# Shaping a nanobody against a biotin carboxyl carrier protein

The starting design is a nanobody that rests all three CDR loops and part of its framework on the biotin carboxyl carrier protein subunit of Klebsiella pneumoniae acetyl-CoA carboxylase.

Target: MSEVKSKVPGVVDEVKAAVGDKIEKGQPIVILEAMKMKMPVASPEAGVLKSLEVNAGDRVNPGMVLFEIAAE

Starting nanobody: QVQLQESGGGLVQAGGSLRLSCAASGSTDSIYMYGWYRQAPGKLRELVAAITSAGYTFYADSVKGRFTISRDNAKNTVYLQMNSLKAEDTAVYYCNADAYRGGEDYEYWGQGTQVTVSS

Backbone model:
């Protein structure tokens, strides 16, 4: 089980997966926007998207959990 | 334990091209994303391009259509092809890698390579 956290302050630009989806290592799940720059947040491991803690438009800070992956 | 070494920077005229390389060594199988960042004097470091282990690529709007990120998995090397260079592209370019192993996330940076675009 992996909690994936934001490393930067920003706004969620896009969510690219849904809870229950099969996820591969390196698959982008969330796109953040900080200072007009888009930054992908990819899954560090393959698994299933167990939880999604944010929606497009949400403001995030470093350390906030964005999503969880249940490892295969 | 990943080491990143950039190369290929230099002085180039506006409109020209350069290719940056980032050679990774050590526990490279644990890497799930590479990025190229840049920092100009007096500015914040910004993401220029990223490539994931699944083959997804991302580009800053300011470089779309001009820059291409790619990997050679056999050489553990990531490239940034920079075409149609502009003065605003002048910066130190840093290679970045995110790795995951043993339940832990790790971040690695190279020491940077200077790119200078003259008119």
């Amino acid at each position: 089980m992996s909690e994936v956290k934001s490393k930067v302050p920003g706004v969620v630009d896009e969510v690219k997966a849904a809870v229950g989806d099969k996820i591969e290592k390196g698959q982008p799940i969330v796109i953040l926007e900080a200072m007009k720059m888009k930054m992908p947040v990819a899954s560090p491991e393959a698994g299933v998207l167990k939880s999604l803690e944010v929606n497009a438009g949400d403001r995030v800070n470093p350390g906030m959990v964005l999503f969880e992956i249940a490892a295969e | 334990q990943v080491q990143l070494q950039e190369s290929g920077g230099g002085l180039v005229q506006a409109g020209g091209s350069l290719r940056l390389s980032c050679a990774a060594s050590g526990s490279t199988d644990s890497i799930y994303m590479y990025g190229w960042y840049r920092q100009a004097p007096g500015k914040l470091r910004e993401l220029v391009a990223a490539i994931t282990s699944a083959g997804y690529t991302f580009y800053a709007d300011s470089v779309k259509g001009r820059f291409t990120i790619s990997r050679d998995n056999a050489k553990n090397t990531v490239y940034l092809q920079m075409n149609s260079l502009k003065a605003e592209d002048t910066a130190v370019y840093y290679c970045n890698a995110d790795a995951y192993r043993g339940g832990e996330d790790y971040e690695y940076w190279g020491q940077g390579t200077q790119v200078t675009v003259s008119s």

Numbering runs sequentially along each chain, not by an antibody scheme. In CDR1, Y32 lies across target K25, A42, S43 and P44. In CDR2, T52 and S53 hydrogen-bond to the target backbone, while Y56 and F58 cover the area around target P28. In CDR3, Y100 reaches target S2, P44 and E45, and D98 and D105 form salt bridges with target K7.

Every structure and every effect on binding here is computed, not measured. Each variant is built from the incumbent, the best design so far, and compared with it. Substitutions are always in the nanobody, and target residues are marked as such.

## S30->A, Y56->R, D98->E

Problem: What happens when each CDR takes a substitution?

Solution: A large predicted loss, with no reliable pose. Arginine puts a charge where Y56 packs on target Q27 and P28, and glutamate lengthens a partner of target K7. S30 only grazes target K25. The blame cannot be apportioned.

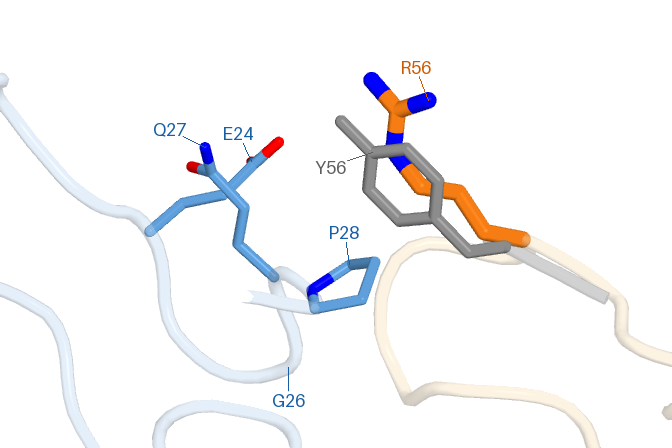
Y56->R, overlaid on the earlier pose near target Q27 and P28, with the old side chain gray, the new orange and the target blue. The close-ups each come from a single predicted structure, whose polar contacts are dashed; the text follows the consensus of the predictions, so the two can differ.

## F58->V

Problem: Can valine stand in for this CDR2 ring?

Solution: The variant ranks lower. F58 covers target P28, I31 and P40, whereas valine touches target K38 and P40. Y56 picks up target I31 and P40 but releases target Q27, a rearrangement that apparently does not compensate.

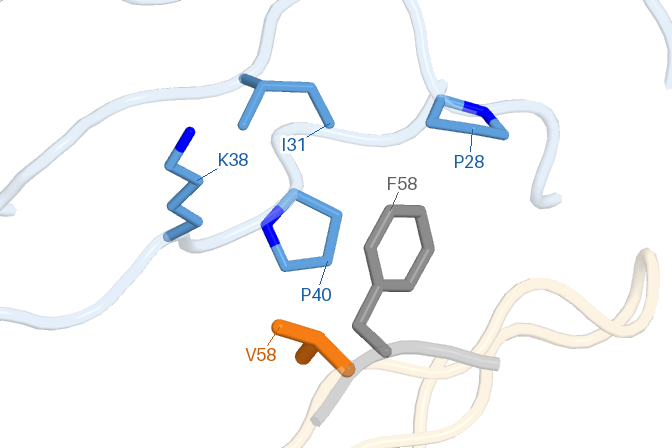
F58->V with target P28, I31, K38 and P40.

## Y32->T, Y100->F

Problem: How do threonine and phenylalanine fare in place of these tyrosines?

Solution: The predicted loss is large. Both replacements keep only target P44. Threonine lacks the reach of Y32, and phenylalanine lacks the hydroxyl for a hydrogen bond to target S2. D105 also parts from target K7.

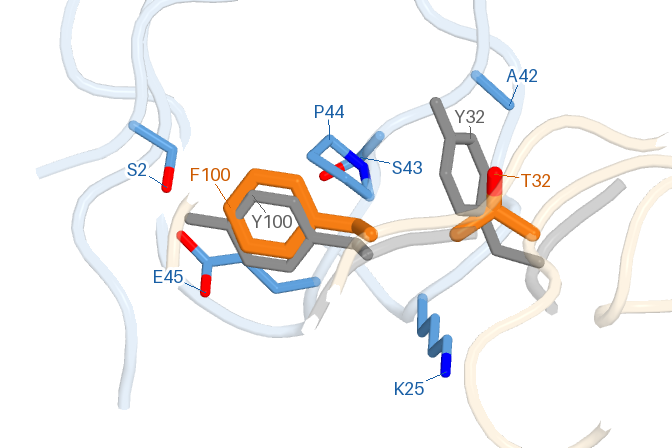
Y32->T and Y100->F with target S2, K25 and A42 through E45.

## M33->S, Y56->L

Problem: What follows from smaller side chains in CDR1 and CDR2?

Solution: The design ranks far lower and finds no dependable pose. M33 packs on target P40 and Y56 on target Q27 and P28, so shrinking both may leave too little cover for these prolines.

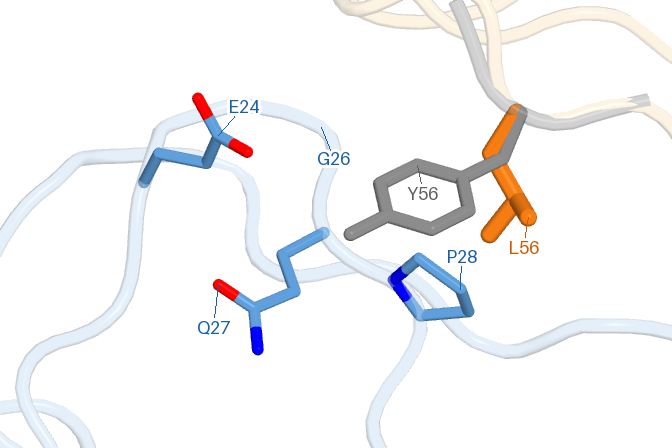
Y56->L, overlaid on the earlier pose near target Q27 and P28.

## S53->A

Problem: What is this CDR2 hydroxyl worth?

Solution: The ranking is essentially unchanged. Serine hydrogen-bonds to the backbone of target K25, and alanine simply packs against that residue. The bond appears dispensable, and the starting design remains the incumbent.

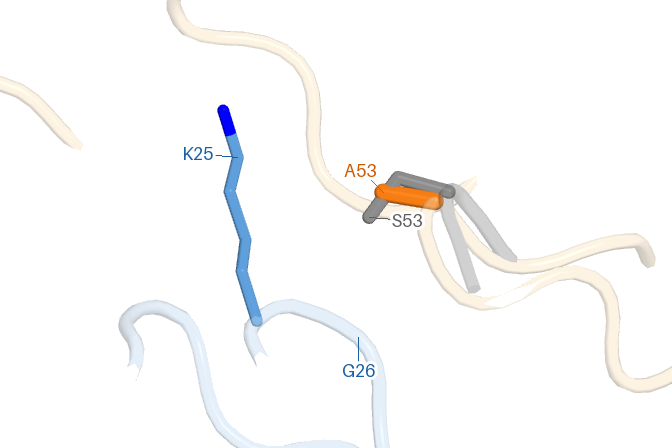
S53->A beside target K25 and G26.

## D29->L, Y100->L

Problem: How does leucine suit these CDR1 and CDR3 sites?

Solution: A large loss is predicted, and the pose becomes uncertain. D29 bonds to target K25 through backbone, which leucine could in principle preserve. Leucine cannot reproduce the ring or hydroxyl of Y100, making that the likelier cause.

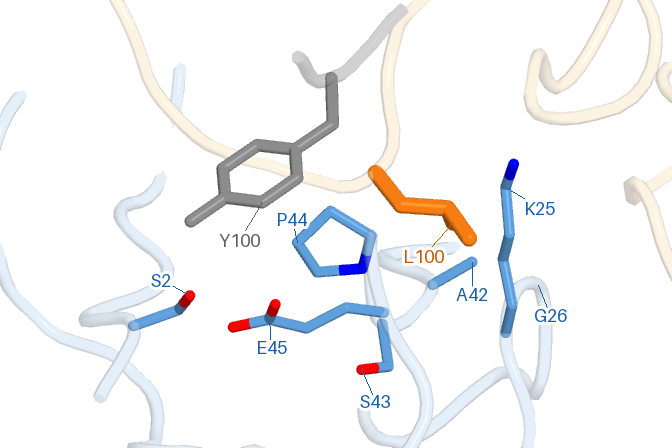
Y100->L, overlaid on the earlier pose near target S2, P44 and E45.

## S30->N, F58->S

Problem: What do polar replacements do in CDR1 and CDR2?

Solution: The variant ranks higher and becomes the incumbent. Serine exchanges the packing of F58 for a hydrogen bond to the backbone of target K38, which valine's side chain cannot make. T52 gains target P40 and A42, and Y56 gains target I31. N30, like S30, only brushes target K25, so position 58 is the more plausible source, though it is not tested alone.

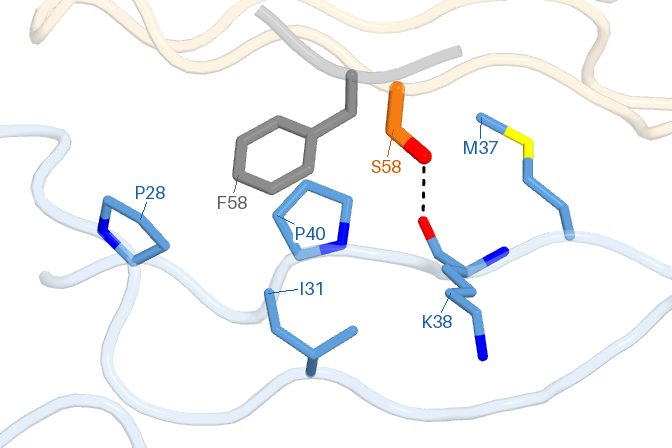
F58->S with target P28, I31, K38 and P40.

## Y32->A, Y100->E

Problem: Can a methyl group and an acid serve around target P44?

Solution: This brings a large predicted loss and no trustworthy pose. Both tyrosines pack on that proline. Alanine offers little surface, and glutamate would bring negative charge near target E45.

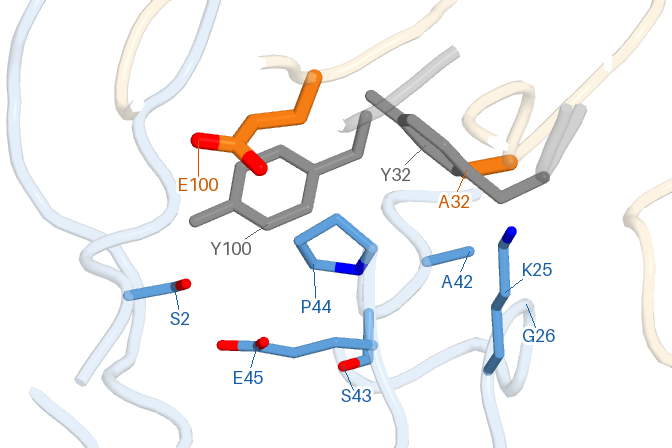
Y32->A and Y100->E with target K25, P44 and E45.

## T52->D, Y100->F

Problem: What if these CDR2 and CDR3 residues both give up their hydroxyls?

Solution: The variant ranks far lower, without a settled pose. T52 bonds to the backbone of target G26 and packs on target P40 and A42, a setting probably ill suited to a charge. Phenylalanine again forfeits the bond to target S2.

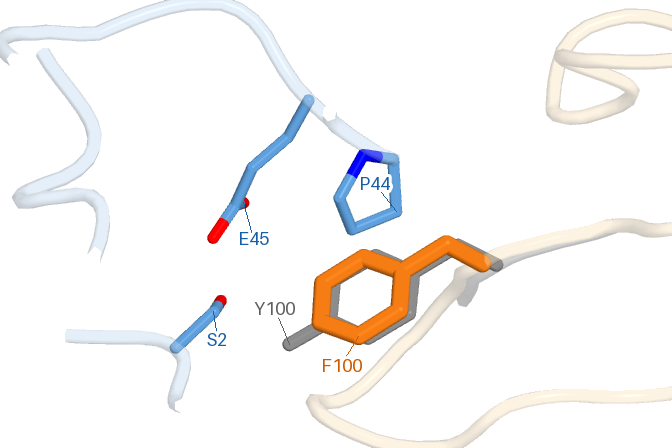
Y100->F, overlaid on the earlier pose near target S2, P44 and E45.

## S58->V, Y59->T

Problem: How do two branched side chains fit the end of CDR2?

Solution: The result is a large predicted loss. Valine touches target P40 but gives up the bond to target K38. T52 loses target P40 and A42, and framework L47 loses target M39. Position 59 stays marginal, so suspicion falls on valine, which also ranks lower on its own.

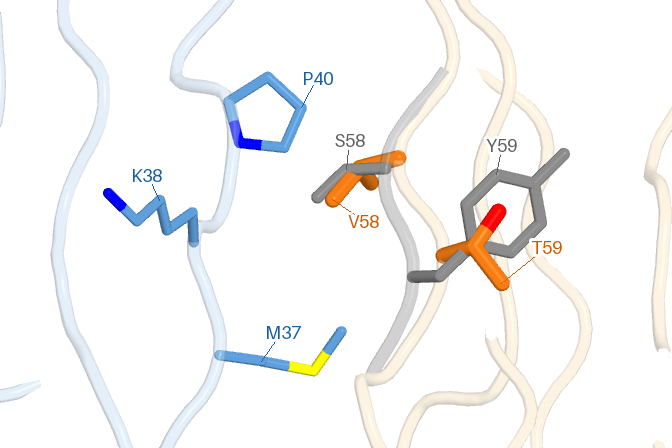
S58->V and Y59->T with target M37, K38 and P40.

## Y32->L, T52->V, D98->E

Problem: Are chemically related replacements interchangeable across the three loops?

Solution: Together they rank far lower, and no convincing pose emerges. Leucine removes the ring from target K25 and P44, valine removes the hydroxyl facing target G26, and glutamate may misplace the charge meeting target K7. Any of these could matter.

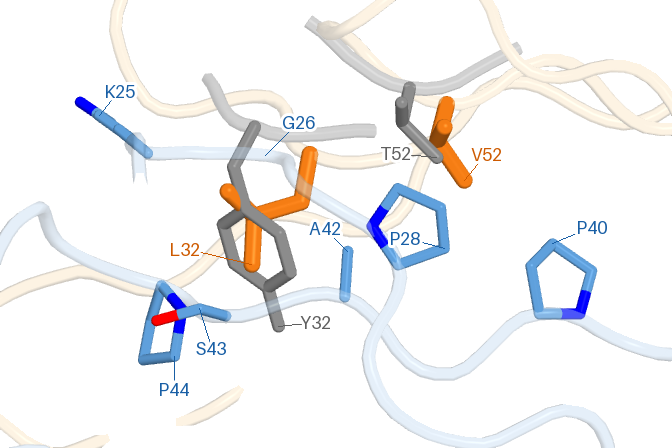
Y32->L and T52->V with target K25, G26, P40 and P44.

## A50->V, S53->E, Y56->W

Problem: What does extra bulk along CDR2 do?

Solution: The variant ranks about level, so the incumbent stays. Valine reaches target M37 and P40, and tryptophan keeps the tyrosine's contacts with target P28, I31 and P40. Glutamate packs on target K25 without serine's hydrogen bond. Small gains and losses may cancel.

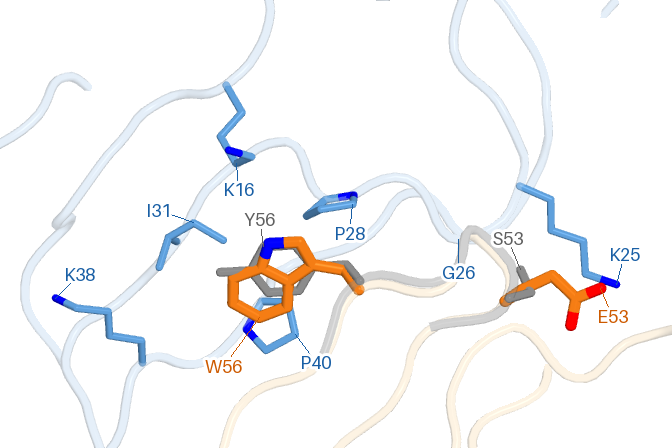
Y56->W and S53->E with target K25, P28, I31 and P40.

## Y56->W, S58->K, Y100->W

Problem: How does the interface respond to two tryptophans and a lysine?

Solution: It suffers a large predicted loss. W56 keeps the tyrosine's contacts, but lysine trades the backbone bond for packing against target K38, another positive residue. W100 reaches target V4 while losing target E45 and the bond to target S2. Since W56 is tolerated in the previous variant, the other substitutions look more suspect.

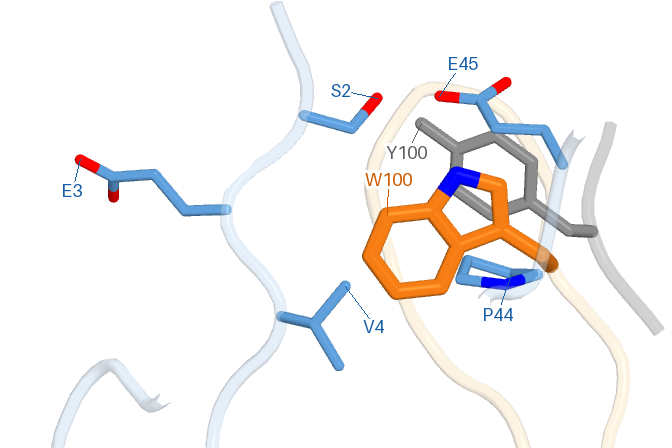
Y100->W with target S2, V4, P44 and E45.

## N30->E, Y56->V

Problem: What comes of an acid in CDR1 and a valine in CDR2?

Solution: The design ranks far lower. E30 still only grazes target K25. Valine retains target P28 but loses target I31 and P40, suggesting that position 56 needs a broad side chain to span this nonpolar patch.

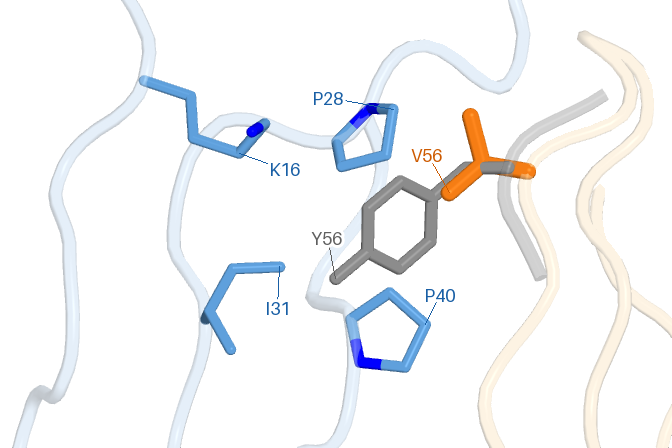
Y56->V with target P28, I31 and P40.

## A50->L

Problem: How does a longer side chain sit at the start of CDR2?

Solution: Here is a predicted gain, and a new incumbent. Alanine scarcely reaches target M37, while leucine packs on target M37 and P40, and framework L47 gains target M35. Leucine probably fills spare hydrophobic space. Valine earlier makes similar contacts without a gain, but its companion substitutions cloud the comparison.

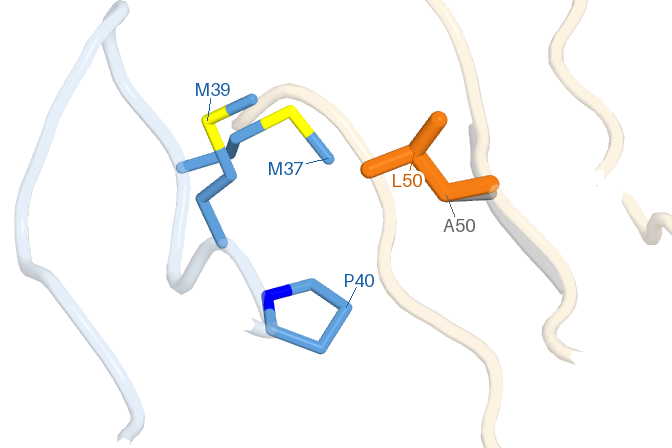
A50->L with target M37, M39 and P40.

## Y32->R, Y56->F, Y100->N

Problem: What happens when three interface tyrosines change at once?

Solution: The predicted loss is large, and no firm pose remains. Arginine would sit near positive target K25, and asparagine offers target P44 little to pack on. Phenylalanine keeps a ring at 56, but its own effect is hidden.

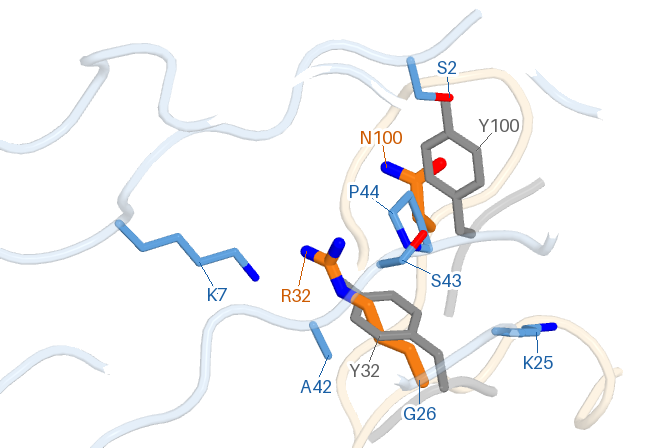
Y32->R and Y100->N with target S2, K25 and P44.

## N30->Y, Y32->S

Problem: Can the CDR1 tyrosine move two places along?

Solution: This variant ranks far lower. Y30 makes only glancing contact with target K25, while S32 keeps target K25 but loses target P44. D105 also loses its salt bridge to target K7. The ring seems useful only where it can reach the proline.

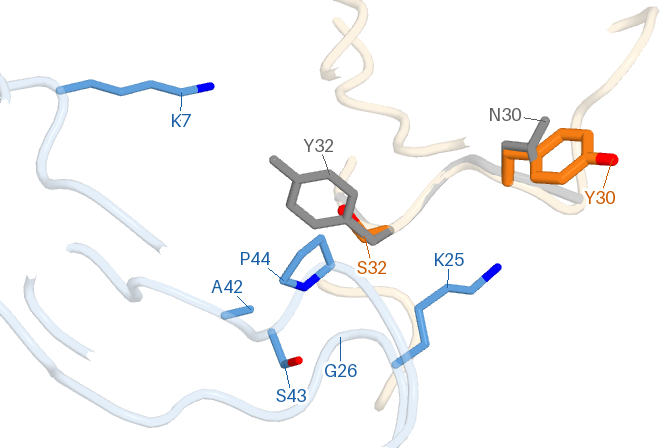
Y32->S and N30->Y with target K7, K25 and P44.

## M33->V, Y59->Q, D105->F

Problem: What follows when a CDR3 acid turns aromatic, alongside two peripheral changes?

Solution: The variant ranks higher and takes over as incumbent. F105 gives up the salt bridge with target K7 and packs on target P44. Y32 regains target A42 and S43, while Y100 now packs on target S2 instead of bonding to it. V33 and Q59 barely meet the target, so the new ring is the likeliest contributor, though it is not isolated.

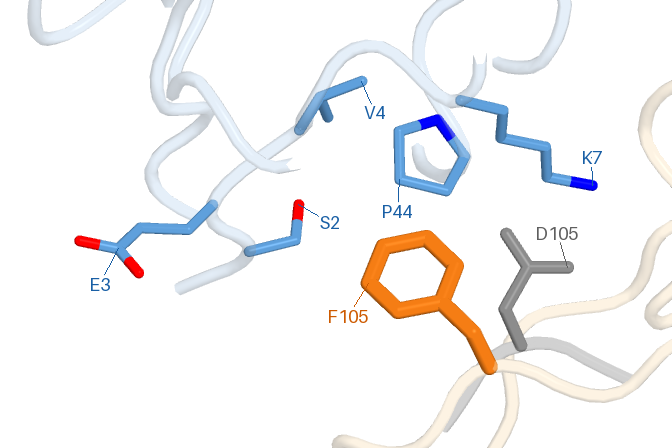
D105->F with target S2, K7 and P44.

## What the target asks of a binder

The last incumbent is the best overall. It carries S30->N, M33->V, A50->L, F58->S, Y59->Q and D105->F, and it ranks far above the start, with a confidently predicted interface.

Final nanobody: QVQLQESGGGLVQAGGSLRLSCAASGSTDNIYVYGWYRQAPGKLRELVALITSAGYTSQADSVKGRFTISRDNAKNTVYLQMNSLKAEDTAVYYCNADAYRGGEFYEYWGQGTQVTVSS

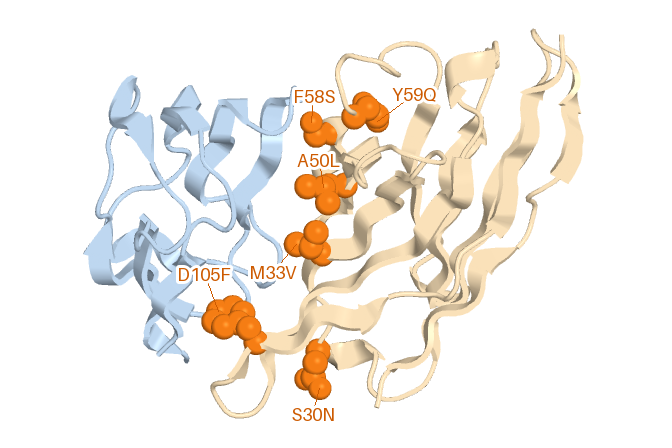
The final complex, with the target pale blue, the nanobody pale orange and side chains that differ from the start as orange spheres.

The predictions favor aromatic rings around target P44, supplied by Y32, Y100 and F105. Every variant replacing either tyrosine ranks far lower, although always with other substitutions present. They also favor a broad ring at 56 over target P28, I31 and P40, and leucine at 50 against target M37 and P40.

Among polar contacts, the predictions favor small hydroxyl-bearing residues at 52 and 58, bonded to the backbone of target G26 and K38. The hydroxyl at 53 appears optional, and position 30 stays peripheral. Target K7 keeps acidic partners in D98 and E107, which may explain why D105 can go.

The changes to avoid, on these predictions, are stripping the rings from 32, 56 or 100, placing valine at 58, and, less certainly, putting a charge at 52 or 58.